The target was a CVNH domain-containing protein from Rhodobacterales.

Target sequence: MFRLSFALLALLSFPALADVWTFNTPSGNIECSVGEGFDGSDIICSIFKRSGPSSVPQMAGCPLNRGIKVEMLHHGYVSMTCLAAGERGYGGQSVAEYGVTGNFSGITCHSSTKGLDCRNQDGHGFFLSRAVQNAW

Starting nanobody, numbered sequentially along its chain: EVQLQASGGGLVQPGGSLRLSCAASGIISDIYLMSWYRQAPGKQREVVATILSDGIIHYQDSVEGRFTISRDMAKNTVYLQMNSLKPEDTAVYFCNARSIGPSPEKYWGQGTQVTVSS

Computed backbone of the complex, before any changes:
């Protein structure tokens, strides 16, 4: 099985062949789409199964049986919204293996057994796990 | 196929205003974000403003406070209101859209020339 790792994306800060990437964490519970551009990137991720609430106050009304979507640019604040019932993920065949860090022109993500941690150039970011969904 | 058409450029004096528009046509149900880019002669293309489907907006530092991006969902159109224009804003302005889903893509429009000179 061919798998495109996070480490390969980190080596290609300015890829010539593709400008949209999709990946999921090893469990498949978090799926992301990254639009990589020369002077900046965007990322959208969804987490589907949650066992604990988000720390973001706007998410207080999102029931635990619903997923959460996060959106972030290379600059600015993170948006977090409640997934609609049946809303689809963005993942492809690529897996962000645990321990791997990916760089996407101003966005950096680290995948671990604890969750997915992504940060932008301003130091804003998000952390997604079953137990907690934070943004700053 | 998605087609983007940018318009509204022109020649304006420093301190003046222009309103750019970019209409998207075709099948656009998966459009996640739309952006304005610009490219000055001899320079690389740079992002100016971005608006996401949830309404989040980001501006390049040099235009924040002077430019306003907005989106008309009913018309599938993105706008860039450019106020307090400076000679440094002279460039070809392009619109861009990014889709999400199983076959995500970026789409580019034809550019429109903005010239700021006295």
């Amino acid at each position: 099985m061919f798998r495109l790792s996070f480490a390969l994306l980190a080596l290609l800060s300015f890829p010539a062949l593709a400008d949209v990437w999709t990946f999921n964490t090893p469990s498949g519970n978090i799926e992301c789409s990254v639009g990589e551009g020369f002077d900046g990137s965007d990322i959208i991720c969804s987490i589907f199964k949650r066992s604990g609430p988000s720390s973001v106050p706007q998410m207080a009304g999102c029931p635990l049986n619903r997923g959460i979507k996060v959106e972030m640019l290379h600059h600015g604040y993170v948006s977090m919204t409640c997934l609609a019932a049946g809303e689809r993920g963005y993942g492809g065949q690529s897996v962000a293996e645990y321990g791997v860090t990916g760089n996407f022109s101003g966005i950096t993500c680290h995948s671990s057994t604890k969750g997915l941690d992504c940060r932008n150039q301003d130091g804003h970011g998000f952390f997604l796990s079953r137990a907690v969904q934070n943004a700053w | 196929e998605v087609q983007l058409q940018a318009s509204g450029g022109g020649l304006v004096q420093p301190g003046g205003s222009l309103r750019l528009s970019c209409a998207a046509s075709g099948i656009i149900s998966d459009i996640y974000l739309m952006s304005w880019y610009r490219q000055a002669p001899g320079k690389q293309r740079e992002v100016v403003a971005t608006i996401l489907s949830d309404g989040i907006i980001h501006y390049q530092d040099s235009v924040e406070g002077r430019f306003t991006i907005s989106r008309d969902m009913a018309k599938n159109t993105v706008y860039l209101q450019m106020n307090s224009l400076k000679p440094e804003d002279t460039a070809v302005y392009f619109c861009n859209a990014r889709s999400i889903g199983p076959s995500p893509e970026k789409y580019w429009g034809q550019g429109t020339q903005v010239t700021v000179s006295s």

All structures and binding effects described here were predicted by computation, not measured.

The first mutant changed the binder's proline 102 to serine, in CDR3, where the proline had no lasting contact with the target. The replacement was predicted to be harmless but no improvement, and it was not kept. Serine found no partner either, which probably explained the indifference.

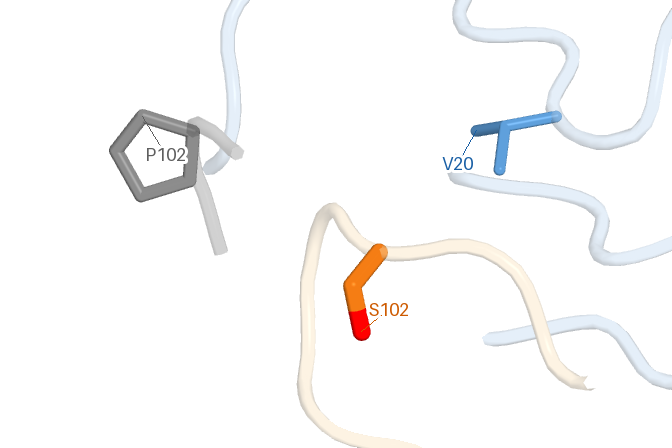
Proline 102 to serine near target Val20, with the old binder laid onto the new pose, the old side chain in gray, the new in orange and the target in blue. Each close-up shows one of several predicted models, with close polar atoms joined by dashes; the text goes by what most predictions agree on, which may be fewer bonds.

Next came tyrosine 32 to asparagine in CDR1, together with arginine 98 to threonine in CDR3. Tyr32 had rested against target Ile44 and Glu71. Arg98 had lain against target Val20 and Gly35, formed a salt bridge with Asp42, and hydrogen-bonded to both the backbone and side chain of Ser33. This mutant scored far below the starting design. It could not be placed reliably on the target, and either loss might have been responsible.

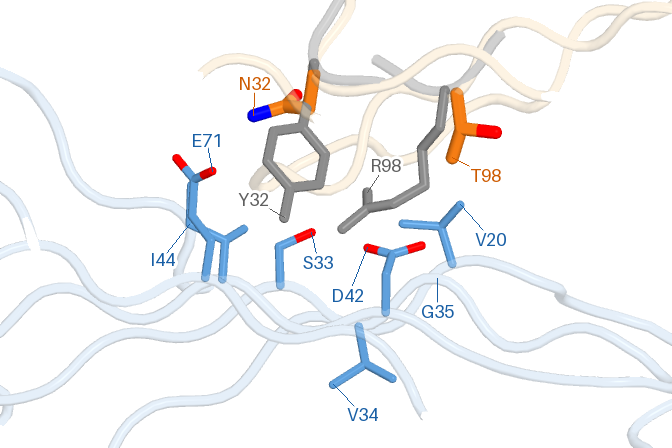
Tyrosine 32 to asparagine and arginine 98 to threonine, laid onto the earlier pose beside target Ser33, Asp42, Ile44 and Glu71.

Arginine 98 to histidine altered only the residue that held target Ser33 and Asp42. The predicted effect was strongly negative. No dependable binding arrangement emerged. Histidine, shorter and mostly uncharged, probably could not supply arginine's combination of salt bridge and hydrogen bonds.

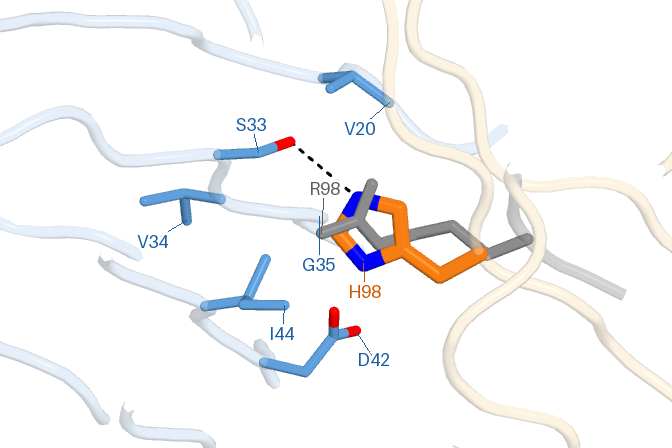
Arginine 98 to histidine, with target Val20, Ser33, Gly35 and Asp42.

Farther along CDR3, lysine 106 to glutamate replaced a residue that touched target Asp19 and Gly35 and hydrogen-bonded to the backbone of Glu36. The mutant was expected to be a much weaker binder. Its position on the target was uncertain, but a negative charge so near acidic residues would plausibly have been repelled.

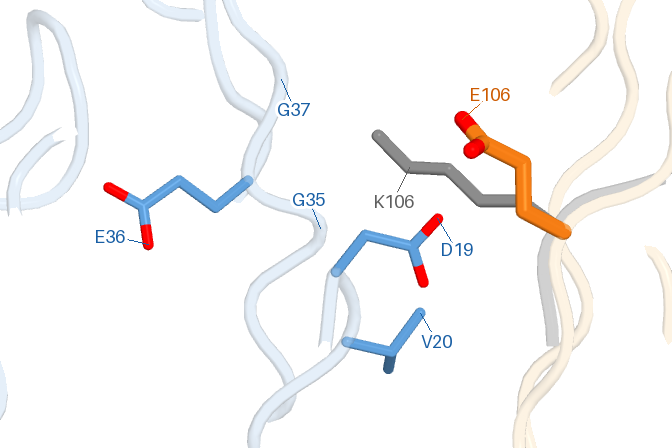
Lysine 106 to glutamate, laid onto the earlier pose beside target Asp19, Gly35 and Glu36.

Proline 102 to lysine returned to the CDR3 position that lacked a steady partner. It scored about level with the starting design, which stayed in place. Lysine made no lasting contact, and the binder's Arg98 lost its contact with target Val20 at no evident cost. Position 102 appeared tolerant of quite different side chains.

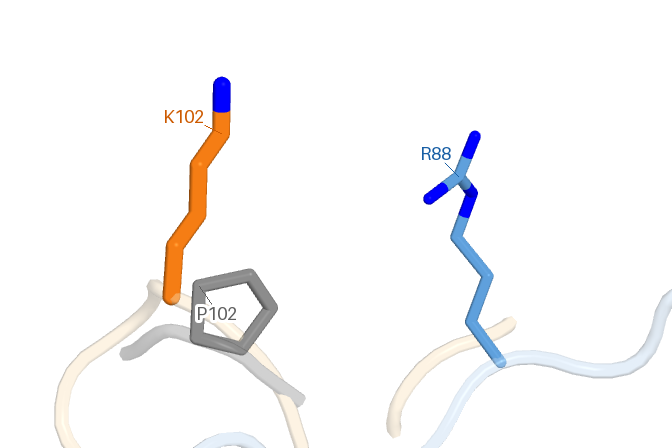
Proline 102 to lysine, with target Arg88.

Another mutant paired arginine 98 to lysine with glutamate 105 to lysine, both in CDR3. Arg98 had bonded to target Ser33 and Asp42, whereas Glu105 had only grazed target Val20. Together they were predicted to impair binding severely. The complex could not be modelled with confidence. Keeping a positive charge at 98 was not enough here, although the pair left the blame unassigned.

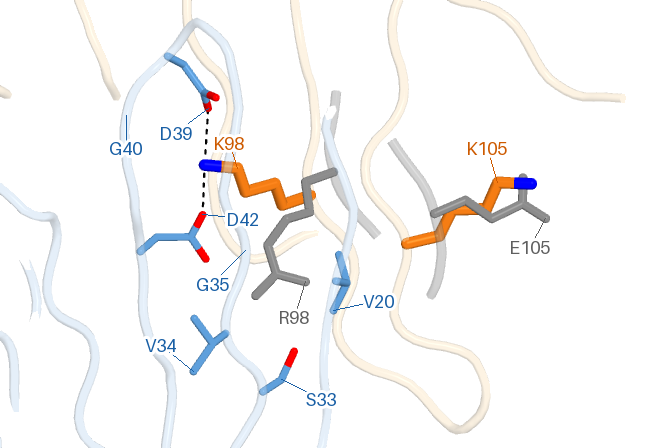
Arginine 98 to lysine and glutamate 105 to lysine, with target Val20, Ser33, Asp39 and Asp42.

In CDR2, leucine 52 to aspartate changed a side chain that lay against target Glu71 and Leu73. This was predicted to be harmful. No trustworthy placement was found, but aspartate would likely have given up hydrophobic contact with Leu73 while bringing a like charge up to Glu71.

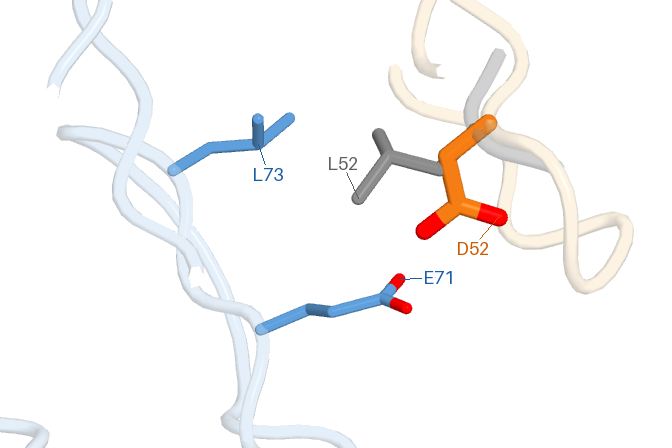
Leucine 52 to aspartate, with target Glu71 and Leu73.

Isoleucine 56 to leucine in CDR2 was then combined with glutamate 105 to arginine. Ile56 had leaned on target Ser79, and Glu105 had brushed target Val20. The mutant scored above the starting design and became the best design so far, carrying both replacements forward.

The new contacts were faint: Leu56 just reached target Ser79, and Arg105 just reached target Asp19 and Val20. Elsewhere, framework Arg45 gained a salt bridge to target Asp39, while the binder's Arg98 and Ile100 lost contact with target Val20 and Ile44, respectively. Exchanging a negative charge for a positive one near Asp19 may have helped, but neither replacement was tested alone.

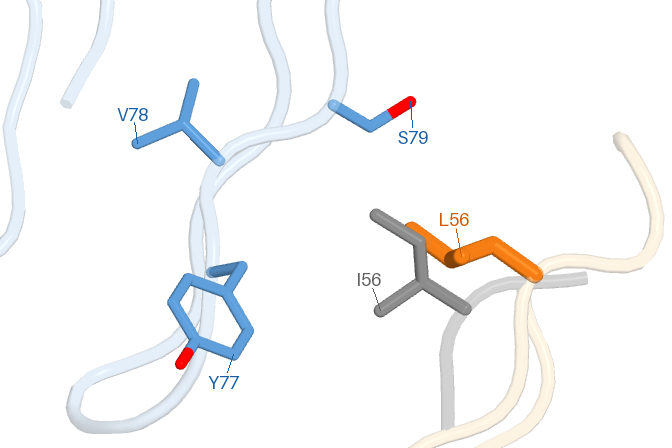
Isoleucine 56 to leucine, with target Tyr77, Val78 and Ser79.

Tyrosine 59 to threonine changed a CDR2 residue with no regular contact across the interface. Predicted binding was essentially unchanged, and the replacement was left behind. Threonine also stayed clear of the target. The salt bridge from binder Arg45 to target Asp39 disappeared, suggesting that it mattered little.

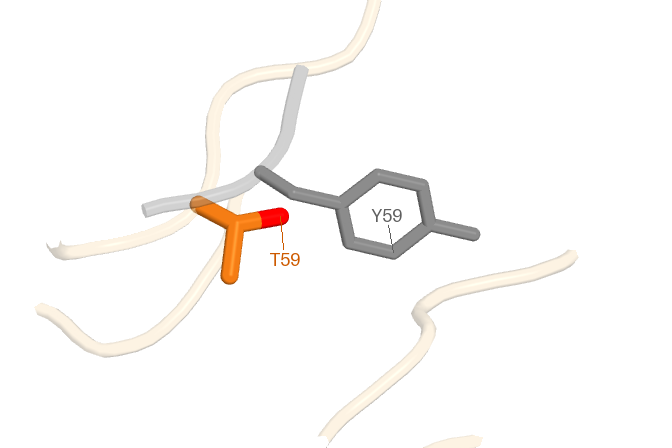
Tyrosine 59 to threonine, with no target residue close enough to draw.

Arginine 98 to glycine removed the side chain that had engaged target Ser33 and Asp42. The result scored far below the best design so far. Glycine made no stable contact, and the binder shifted on the target. Its Tyr32 left target Glu71 and hydrogen-bonded to Asp42, while its Tyr37 and Arg45 moved from target Asp39 to Phe38. These contacts apparently could not make up for the missing arginine.

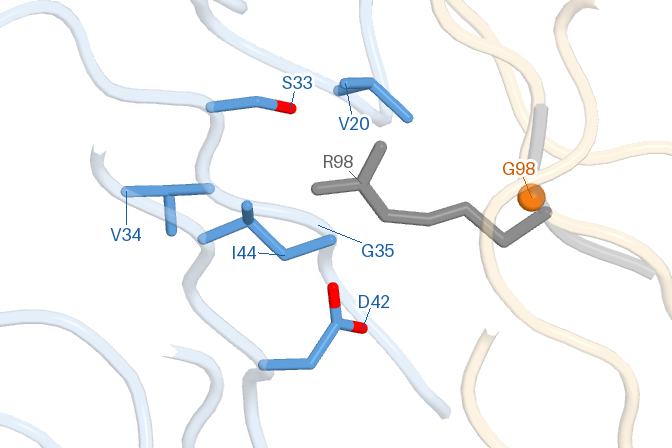
Arginine 98 to glycine, with target Ser33, Gly35, Asp42 and Ile44.

Arginine 105 to tryptophan exchanged the residue that skimmed target Asp19 and Val20. This mutant was expected to be a weaker binder. Tryptophan found no steady hold. The binder's Tyr37 and Arg45 lost their contacts with target Asp39, although its Val47 gained one and its Ile100 returned to target Ile44. The result fitted the idea that a positive charge at 105 helped through longer-range attraction to an acidic surface.

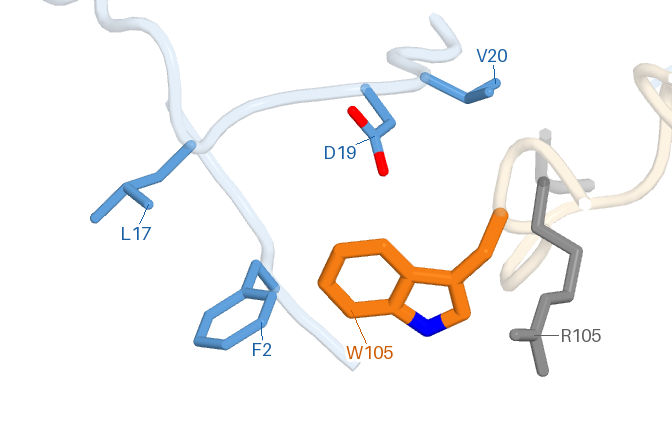
Arginine 105 to tryptophan, with target Phe2, Leu17, Asp19 and Val20.

Arginine 98 to proline again replaced the partner of target Ser33 and Asp42. It was predicted to be very harmful. The binder had no convincing placement. Proline offered neither a charge nor a hydrogen-bond donor, and its ring may also have distorted the base of CDR3.

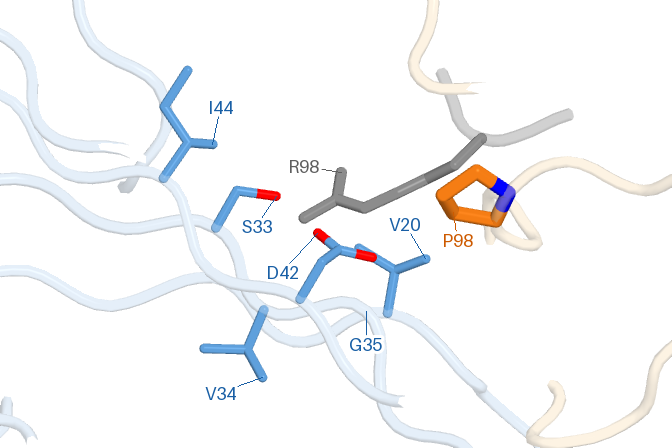
Arginine 98 to proline, laid onto the earlier pose beside target Val20, Ser33 and Asp42.

Threonine 50 to valine in CDR2 came with proline 104 to threonine in CDR3. Thr50 had sat against target Leu73, and Pro104 against target Val20. The predicted effect was large and negative. Val50 still met Leu73, Thr104 only brushed target Val20, Thr22 and Ser33, and binder Tyr32 gained a hydrogen bond to target Asp42. These modest changes did not explain so large a drop. Losing proline's rigidity was one possibility, but the two replacements were never separated.

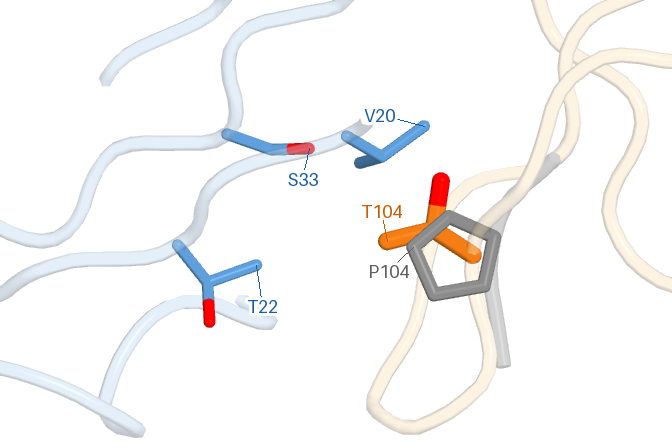
Proline 104 to threonine, with target Val20, Thr22 and Ser33.

Arginine 98 to lysine was then made on its own, at the contact with target Ser33 and Asp42. The mutant was expected to bind far more weakly than the best design so far. Lysine kept the salt bridge to Asp42 and touched target Val20 and Gly35, but both hydrogen bonds to Ser33 were gone. Contacts also rearranged around the binder's Tyr32, Tyr37, Arg45 and Val47. Charge alone thus seemed insufficient: arginine's broad guanidinium group could probably serve more partners at once than lysine's single amino group.

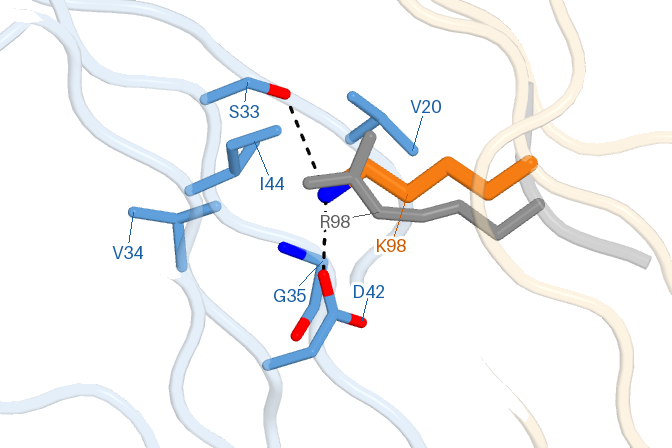
Arginine 98 to lysine, with target Val20, Ser33, Gly35 and Asp42.

The next mutant joined threonine 50 to lysine with arginine 98 to lysine. Thr50 had touched target Leu73, and Arg98 had held target Ser33 and Asp42. The pair scored far below the best design so far. Lys50 stayed against Leu73, and binder Ser53 gained a hydrogen bond to target Glu71. This time Lys98 kept both the salt bridge and a hydrogen bond to the Ser33 side chain, but it still missed that residue's backbone. Since Lys98 alone had already been very damaging, the effect of Lys50 remained unclear.

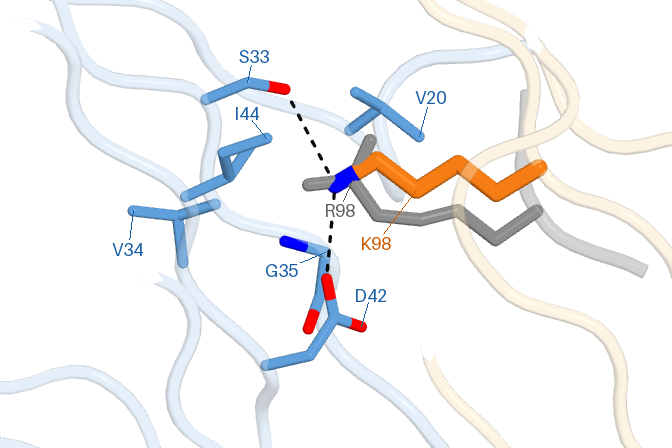
Arginine 98 to lysine in this double mutant, with target Val20, Ser33 and Asp42.

Isoleucine 57 to threonine altered a CDR2 residue with no persistent target contact. The replacement was predicted to improve binding, and this mutant became the best design so far. Thr57 did not engage the target either. However, binder Ser53 gained backbone and side-chain hydrogen bonds with target Glu71, as binder Leu52 lost contact with that glutamate. The binder's Tyr32 also gained a hydrogen bond to target Asp42. The benefit was presumably indirect, perhaps through a small adjustment of CDR2.

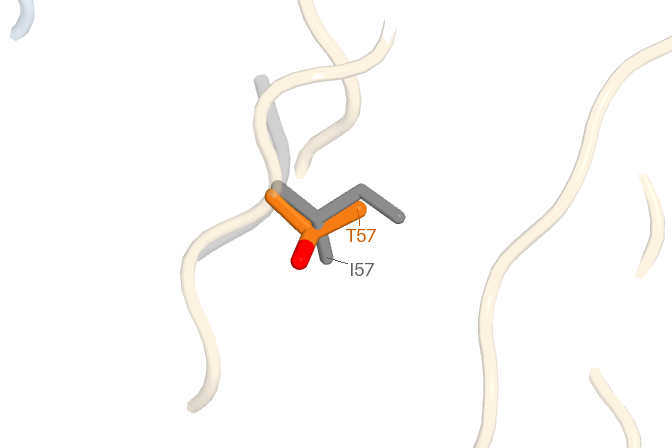
Isoleucine 57 to threonine, with the old binder laid onto the new pose and no target residue near enough to draw.

With Thr57 in place, tyrosine 32 to glutamate changed the CDR1 residue that hydrogen-bonded to target Asp42 and lay against Asp42, Ile44 and Glu71. It was predicted to be helpful and was kept. Glu32 still touched Ile44 and formed a salt bridge with target Lys69, which probably helped offset the nearby like charge of Glu71. The binder's Leu33 gained contacts with Ile44 and Glu71, and its Asp54 no longer crowded that glutamate's charge. In the framework, Tyr37 moved from target Asp39 to Phe38, and Arg45 lost its salt bridge.

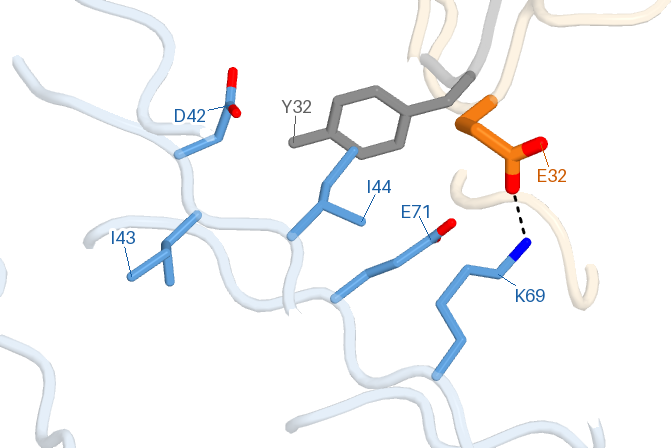
Tyrosine 32 to glutamate, with target Asp42, Ile44, Lys69 and Glu71.

That mutant was the best design overall, combining tyrosine 32 to glutamate, isoleucine 56 to leucine, isoleucine 57 to threonine and glutamate 105 to arginine. It scored far above the starting design, and its interface was predicted with confidence.

Final sequence: EVQLQASGGGLVQPGGSLRLSCAASGIISDIELMSWYRQAPGKQREVVATILSDGLTHYQDSVEGRFTISRDMAKNTVYLQMNSLKPEDTAVYFCNARSIGPSPRKYWGQGTQVTVSS

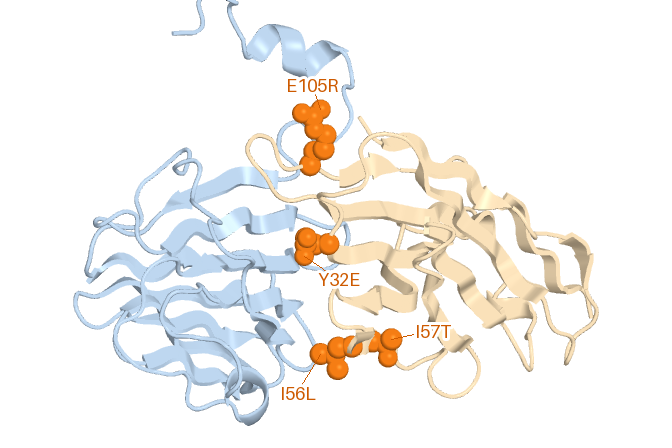
The whole final complex, with the target in pale blue, the binder in pale orange and the side chains that differed from the start as orange spheres.

So what did this target want from a binder? Above all, the predictions favored arginine at 98, pairing with target Asp42 while hydrogen-bonding to both the side chain and backbone of Ser33. They also favored positive charge nearby in CDR3: Lys106, which in the final design reached target Asp19, Gly35, Glu36 and Asp42, and Arg105 at the edge of the interface. Charge preference was local, however, since glutamate was favored at binder position 32, within reach of target Lys69.

In CDR2, the favored arrangement set hydrophobic Leu52 against target Leu73, alongside binder Thr50 and His58, with Leu56 on target Tyr77 and Ser79. The binder's small, polar Ser53 bonded to target Glu71, and threonine was preferred to isoleucine at 57 despite making no steady contact. Framework Tyr37, Arg45 and Trp108 gathered around target Phe38.

Binder positions 59 and 102 tolerated the replacements tried. The predictions argued against every tested substitute for Arg98, even lysine, against acidic side chains at 52 and 106, against tryptophan at 105, and against combining valine at 50 with threonine at 104.